# Shaping a minibinder for MobC

The target is the bacterial mobilisation protein MobC: MDKRTIVRKVRLSPEEDALFMRKAARYKAVSAMIRDAVRQFDDTATHGKVKALKEMTALYRQYQQELSWLGGNFNQTVKRANELAIAEELTPQFFEQTLYPQVAEIQKLINSIKGELHDIAKEVSKL

The starting design is a 65-residue minibinder: MESDFEKKYKRLKRKTKKLLSLAQRLLDLWLEFIEKLEAGEDVDYDEFQKQADQIMKELDEVAKE

A model of the two together, with the target as the first chain:
Amino acid sequence: MDKRTIVRKVRLSPEEDALFMRKAARYKAVSAMIRDAVRQFDDTATHGKVKALKEMTALYRQYQQELSWLGGNFNQTVKRANELAIAEELTPQFFEQTLYPQVAEIQKLINSIKGELHDIAKEVSKL
Amino acid sequence: MESDFEKKYKRLKRKTKKLLSLAQRLLDLWLEFIEKLEAGEDVDYDEFQKQADQIMKELDEVAKE
Repeated sequence: MDKRTIVRKVRLSPEEDALFMRKAARYKAVSAMIRDAVRQFDDTATHGKVKALKEMTALYRQYQQELSWLGGNFNQTVKRANELAIAEELTPQFFEQTLYPQVAEIQKLINSIKGELHDIAKEVSKL
Repeated sequence: MESDFEKKYKRLKRKTKKLLSLAQRLLDLWLEFIEKLEAGEDVDYDEFQKQADQIMKELDEVAKE
């Protein structure tokens, strides 16, 4: 026969007590609800979510800055190419057929990755 | 067993790292090309285009990941 001989005390605010009473409504006693809640609690999942949020935040900060600098460097390259074309060092068609499409493709991929990073960070913040 | 979130995170991290590396290679290639043109130096257009095409091919593969 298992006897329940150990007492633990918990101080509750009025809001916490109201929550306890709501959760315990379908149980014979508040103590039965508490024992069931503890059996179901998965502490590992909560710690994993906090770790994932920290890692995702660091990844977001690191790559957002690097991706933004890369985009800026390509914009500077385009400006220098345009100066060469204006000075008639090369035909504008060469840059329009090579550099401009390449920059556009890279910018599109950068924006796609930034969007995915943002969506993941938003999902993690809801955990 | 990895969660769907962990798989998504690892894929995106790898994809971003590949993009940064390839885009930096392309930037360096273009800056070298432009610097030679600004200095009046001869440039090998066929070799430049070959290297740029390879980098863009690899970027297309990254976009599909």

The site on MobC is a long, mostly helical surface. Nonpolar target residues such as Leu70, Phe74, Phe94, Ile106 and Ile113 run along it, interspersed with the charged Glu66, Arg80, Glu105 and Glu116. The binder's first helix supplies most of the contact, and its second helix adds the rest.

All structures and binding effects here are predicted by computer, not measured in a laboratory. Each candidate is made from the parent, the best design so far, and its changes carry forward only if it does better.

## F48Y

Does the F48Y candidate hold on to the target more tightly? Seemingly not; its predicted grip loosens. Binder Phe48, in the second helix, grazes target Phe94, whereas tyrosine finds no lasting partner. Binder Tyr45 also loses target Leu90. The added hydroxyl may be poorly suited to this nonpolar patch.

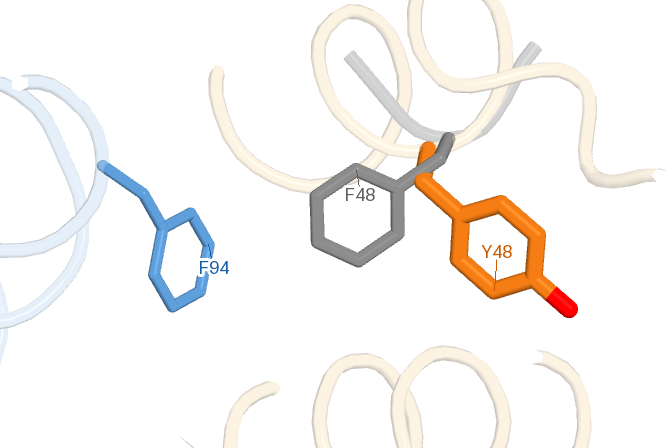
F48Y, with the old side chain in gray, the new one in orange and target Phe94 in blue. These views use one predicted model apiece and draw its polar contacts as dashes; the text follows the consensus of the predictions, so the two can differ.

## L27I

Is predicted binding increased, decreased or unchanged by L27I? Essentially unchanged. This first-helix position keeps target Phe74 and trades target Asn73 for Leu70. Either branched, nonpolar shape appears to serve.

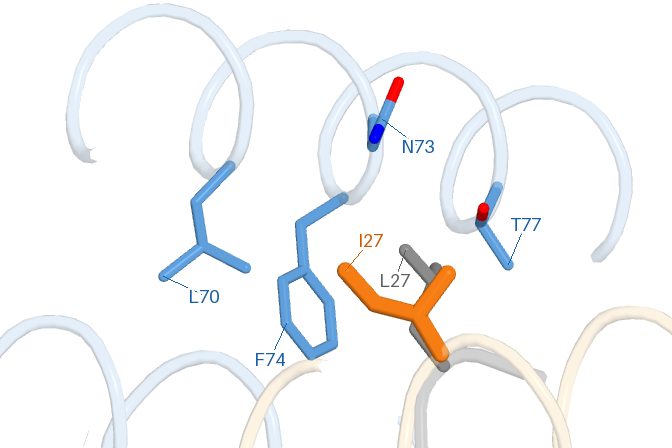
L27I with target Leu70, Asn73, Phe74 and Thr77.

## L20W and F48W

Can a candidate with L20W and F48W out-bind the parent? No, it is predicted to tie. In the first helix, binder Trp20 keeps target Glu66 but exchanges Tyr63 and Leu67 for Leu70. Binder Trp48, like the phenylalanine before it, only skims the target. The separate effects of these changes are unknown.

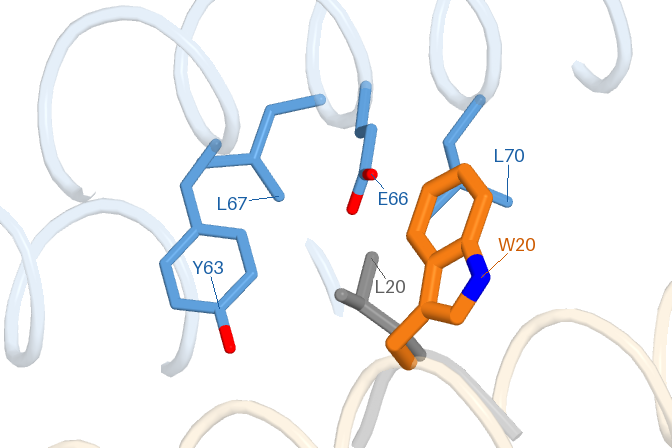
L20W with target Tyr63, Glu66, Leu67 and Leu70.

## L31F

Does modelled binding get worse or better with L31F? Most likely neither. Binder Leu31, in the first helix, brushes target Thr77 and Arg80. Phenylalanine settles more firmly against that arginine, without an evident benefit.

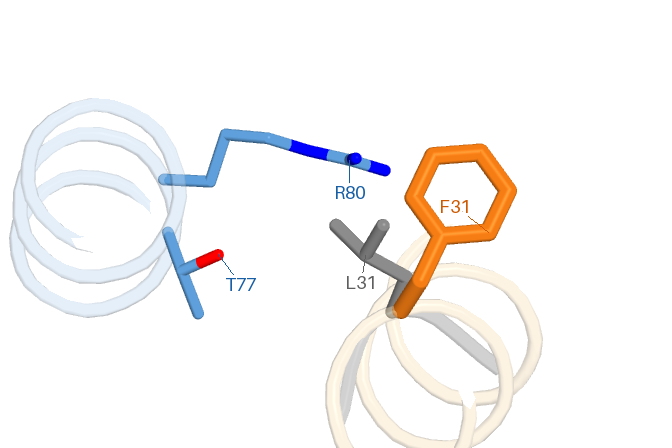
L31F with target Thr77 and Arg80.

## Y45F

Is Y45F good or bad for binding? Neither, by prediction. Both rings at this second-helix position rest against target Leu90 and Phe94, suggesting that the hydroxyl adds little in this parent.

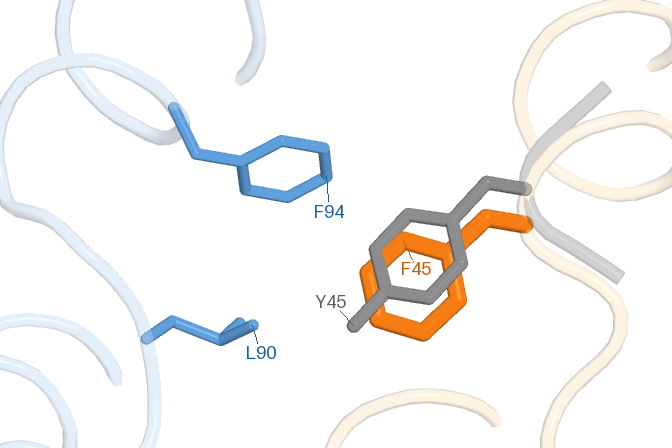
Y45F with target Leu90 and Phe94.

## L37Y

Is the L37Y candidate expected to bind worse? Yes, worse. Late in the first helix, tyrosine retains leucine's contacts with target Leu84 and Leu90 and adds a hydrogen bond to the backbone of target Glu89. The contacts do not explain the decline, but they show that an extra hydrogen bond need not help.

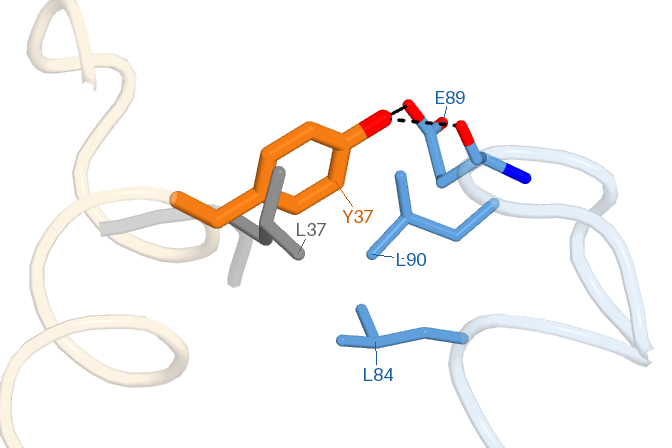
L37Y with target Leu84, Glu89 and Leu90.

## R11L

Does R11L give the binder a tighter hold? Seemingly not; its computed grip stays similar. Binder Arg11, in the first helix, forms a salt bridge with target Glu116, while leucine makes no persistent contact. The bridge seems dispensable, as charge pairs often are when water competes for them.

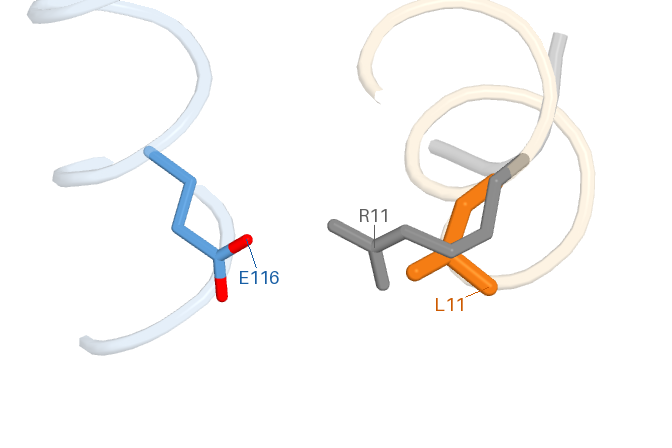
R11L with target Glu116.

## T16W

Does T16W raise predicted binding, lower it or leave it alone? It leaves it about the same. Binder Thr16, in the first helix, touches target Tyr63. Tryptophan also reaches target Leu67 and Ile113 and hydrogen-bonds to Glu66. Binder Leu12 loses target Ile113, however, so the bulk may partly redistribute contact.

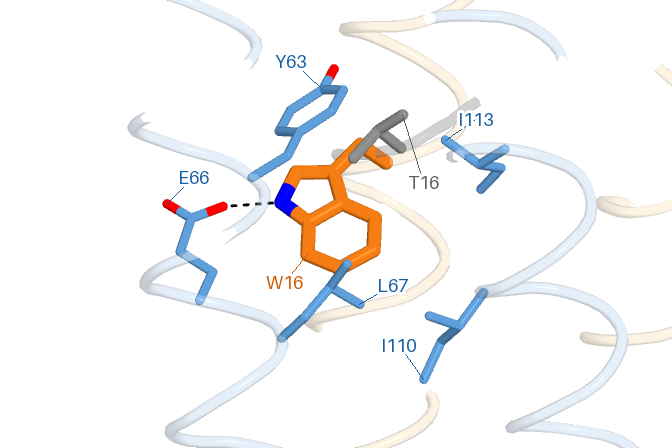
T16W with target Tyr63, Glu66, Leu67, Ile110 and Ile113.

## K8I

Can the K8I candidate out-bind the parent? Yes, the prediction says it can, and it becomes the new parent. Early in the first helix, isoleucine actually touches target Ile120 less than lysine does. Elsewhere, binder Lys17, Leu26 and Trp30 gain target Tyr63, Ile106 and Thr77, respectively, while other contacts lapse. The benefit may be indirect, since the local contact does not account for it.

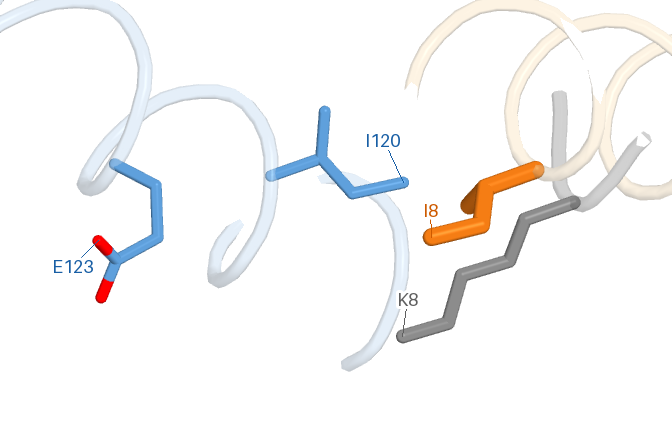
K8I with target Ile120 and Glu123.

## L20N

Is binding expected to get worse or better with L20N? Far worse, most likely. Binder Leu20 nestles against target Tyr63, Glu66 and Leu67. Asparagine offers only a hydrogen bond to Glu66, and the binder shifts on the target. Since tryptophan is tolerated in the earlier paired change, this position probably needs nonpolar bulk more than one exact shape.

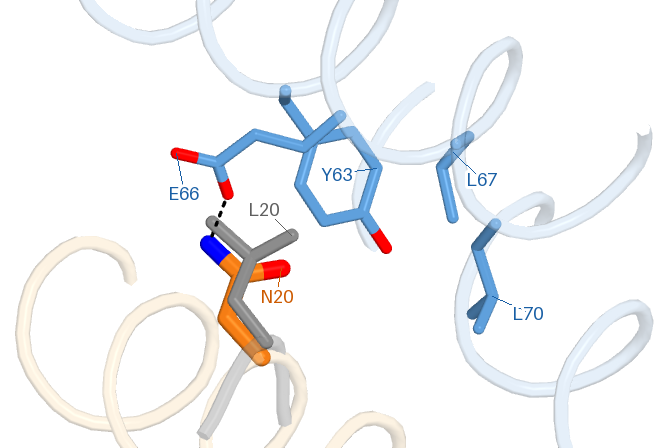
L20N with target Tyr63, Glu66, Leu67 and Leu70.

## L26W

Is L26W good or bad for predicted binding? Bad. Binder Leu26, in the first helix, meets target Phe74 and Ile106. Tryptophan adds target Thr77, Leu99 and Val103 and a hydrogen bond to Gln102, but binder Trp30 loses target Thr77 and Val78. The new ring may crowd this neighbour one helical turn away.

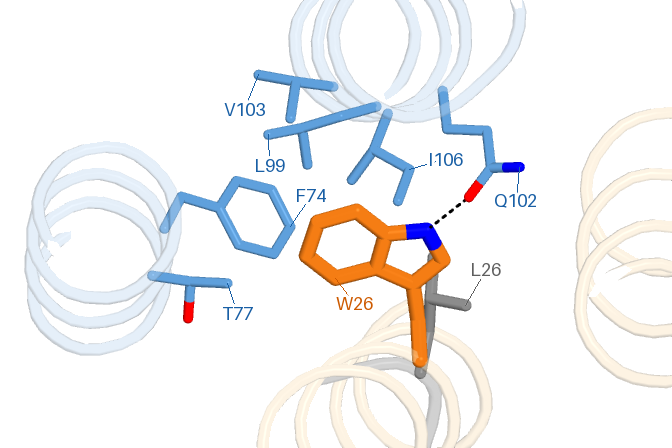
L26W with target Phe74, Thr77, Leu99, Gln102, Val103 and Ile106.

## Y9R

Is the Y9R candidate going to bind worse? No, about equally, as modelled. Binder Tyr9, early in the first helix, lies against target Met56 and Leu59. Arginine keeps only the methionine, while binder Phe5 regains target Val124, perhaps compensating.

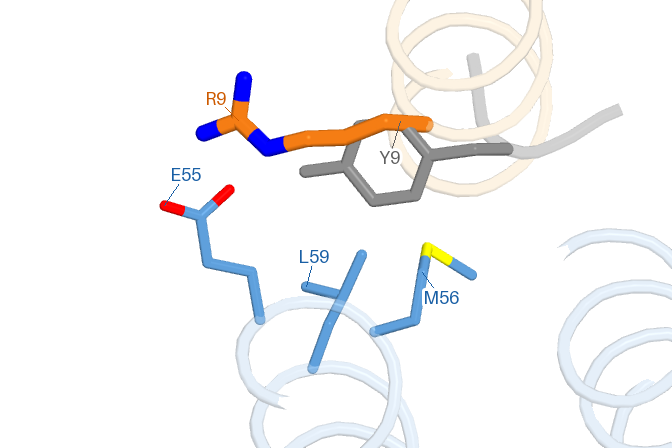
Y9R with target Glu55, Met56 and Leu59.

## R11N and K17T

Do R11N and K17T together tighten the binder's hold? Seemingly not; the predicted grip loosens. In the first helix, binder Asn11 gives up the salt bridge to target Glu116, and binder Thr17 replaces lysine's packing against target Tyr63 with a hydrogen bond. Losing that bridge is harmless in R11L, so it is an unlikely explanation alone. Both new residues favor helices less, which may matter, but neither can be singled out.

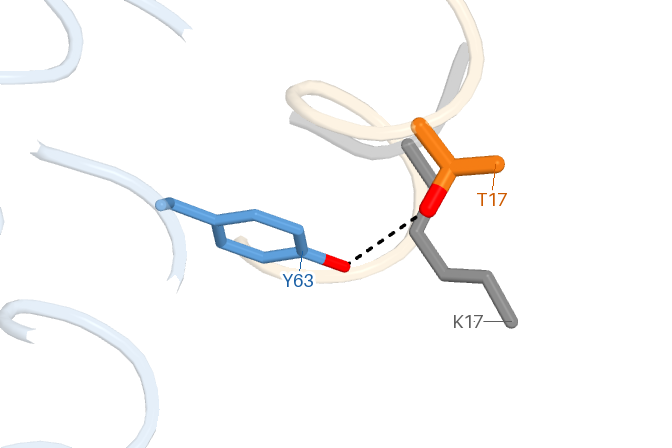
K17T with target Tyr63.

## L59E

Is computed binding increased, decreased or unchanged by L59E? Greatly decreased. Binder Leu59, in the second helix, sits against target Ile106 and Leu109. Glutamate loses the isoleucine and brings a negative charge close to target Glu105. Repulsion and lost nonpolar contact plausibly act together.

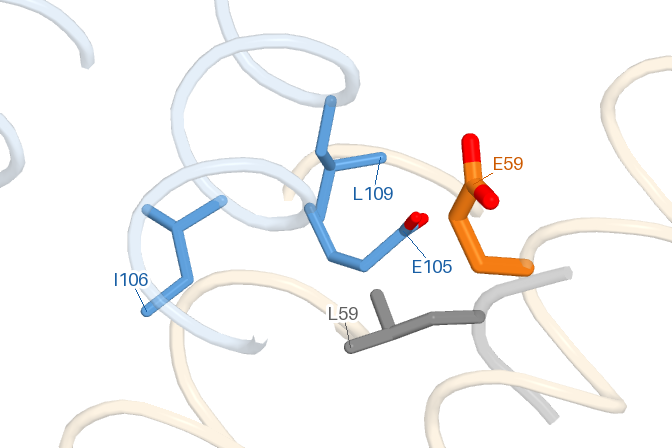
L59E with target Glu105, Ile106 and Leu109.

## I34L

Can the I34L candidate bind better than the parent? No, it is predicted to fall short. Binder Ile34, in the first helix, touches target Thr77, Arg80, Ala81 and Leu84, whereas leucine keeps only Ala81 and Leu84. Binder Tyr45 also loses the hydrogen bonding it has with target Thr91 in this parent. The side chains are equal in size, so the position of the branch seems to matter.

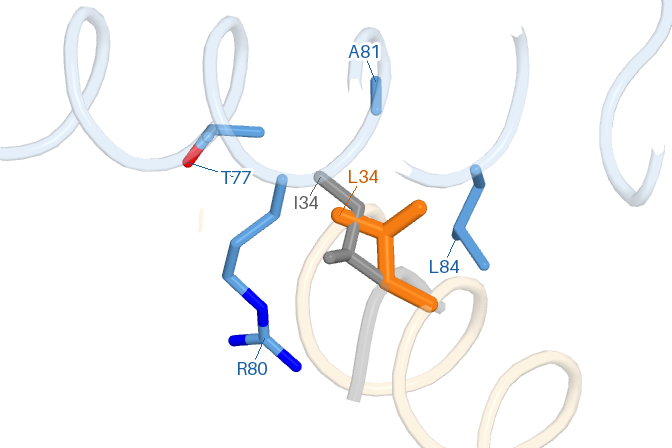
I34L with target Thr77, Arg80, Ala81 and Leu84.

## E38D

Does E38D make predicted binding worse or better? Most likely neither. Near the end of the first helix, the shorter aspartate preserves the salt bridge with target Arg80. It loses target Leu84 and lies near the like-charged target Glu89, apparently at little cost.

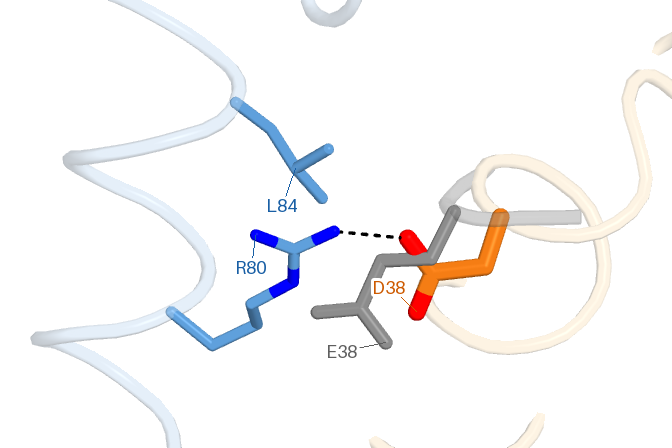
E38D with target Arg80 and Leu84.

## A23M

Is A23M good or bad for modelled binding? Good, and it joins K8I in the parent. Binder Ala23, midway along the first helix, reaches only target Leu70. Methionine extends to target Leu109 and Ile110 as well, probably filling spare nonpolar space. The gain comes even though binder Arg11 loses its salt bridge.

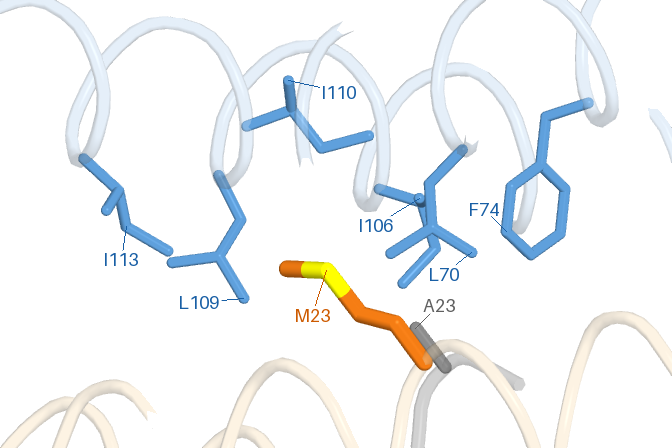
A23M with target Leu70, Phe74, Ile106, Leu109, Ile110 and Ile113.

## F33Y

Is the F33Y candidate expected to bind worse? Yes, far worse. Binder Phe33, in the first helix, leans on target Leu90 and Phe94, but tyrosine holds no stable contact. Binder Tyr45 also loses its hydrogen bonding to target Thr91. The longer, hydroxyl-tipped side chain may disturb the fit around this target loop.

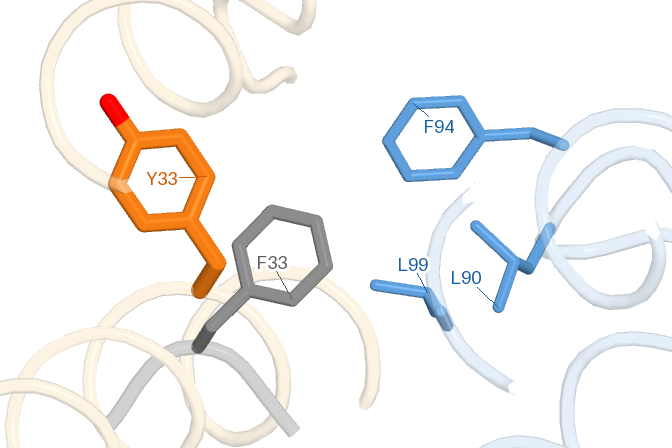
F33Y with target Leu90, Phe94 and Leu99.

## K13F and F33N

Does a candidate with K13F and F33N hold on more tightly? Seemingly yes, by prediction, and both changes are kept. In the first helix, binder Lys13 touches only target Leu59, while phenylalanine also meets target Met56, Tyr60, Tyr63 and Leu117. Binder Asn33 gives up target Leu90 and Phe94. The new aromatic packing may outweigh that loss, or the small asparagine may fit where tyrosine does not, but no candidate separates the two changes.

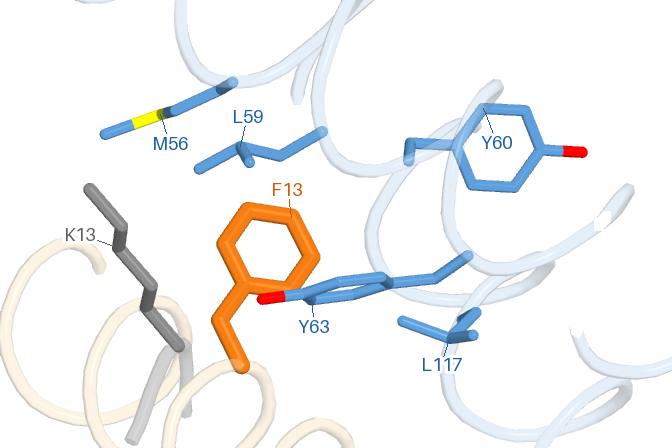
K13F with target Met56, Leu59, Tyr60, Tyr63 and Leu117.

## The resulting design

The best design carries K8I, K13F, A23M and F33N: MESDFEKIYKRLFRKTKKLLSLMQRLLDLWLENIEKLEAGEDVDYDEFQKQADQIMKELDEVAKE

It is predicted to bind far better than the starting design, and its interface is modelled with confidence.

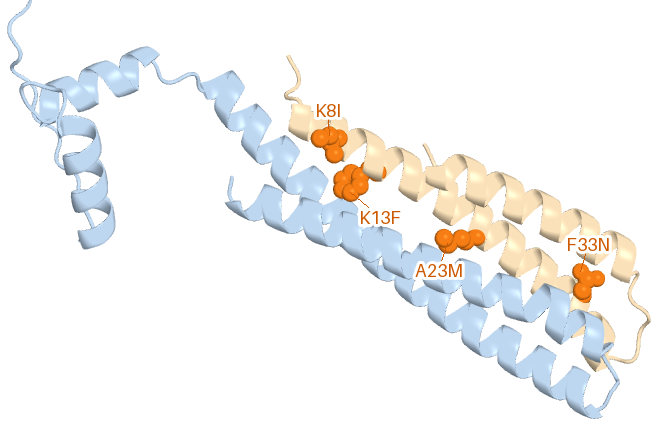
The whole final complex, with the target pale blue, the binder pale orange and the side chains that differ from the start as orange spheres.

## What MobC wants from a binder

The predictions favor a long nonpolar stripe on the binder's first helix, with each side chain sized to its place. That means an aromatic ring at 13 near target Tyr60 and Tyr63 (tested only alongside F33N), nonpolar bulk at 20, and a methionine at 23 reaching target Leu109 and Ile110. Further along, they favor leucine at 26 beside binder Trp30, leucine or isoleucine at 27, isoleucine at 34 and leucine at 37. Isoleucine is also preferred to lysine at 8, for unclear reasons.

On the second helix, the predictions favor phenylalanine over tyrosine at 48 and a leucine at 59 against target Leu109. Binder positions 9, 16, 31 and 38 tolerate the replacements tried, and the salt bridge from binder Arg11 appears optional.

The predictions argue against a small polar residue at binder position 20, a negative charge at 59 near target Glu105, tryptophan at 26, and tyrosine at 33, 37 or 48, around target Leu90 and Phe94. On this surface, well-fitted nonpolar contact looks more promising than added hydrogen bonds or sheer size.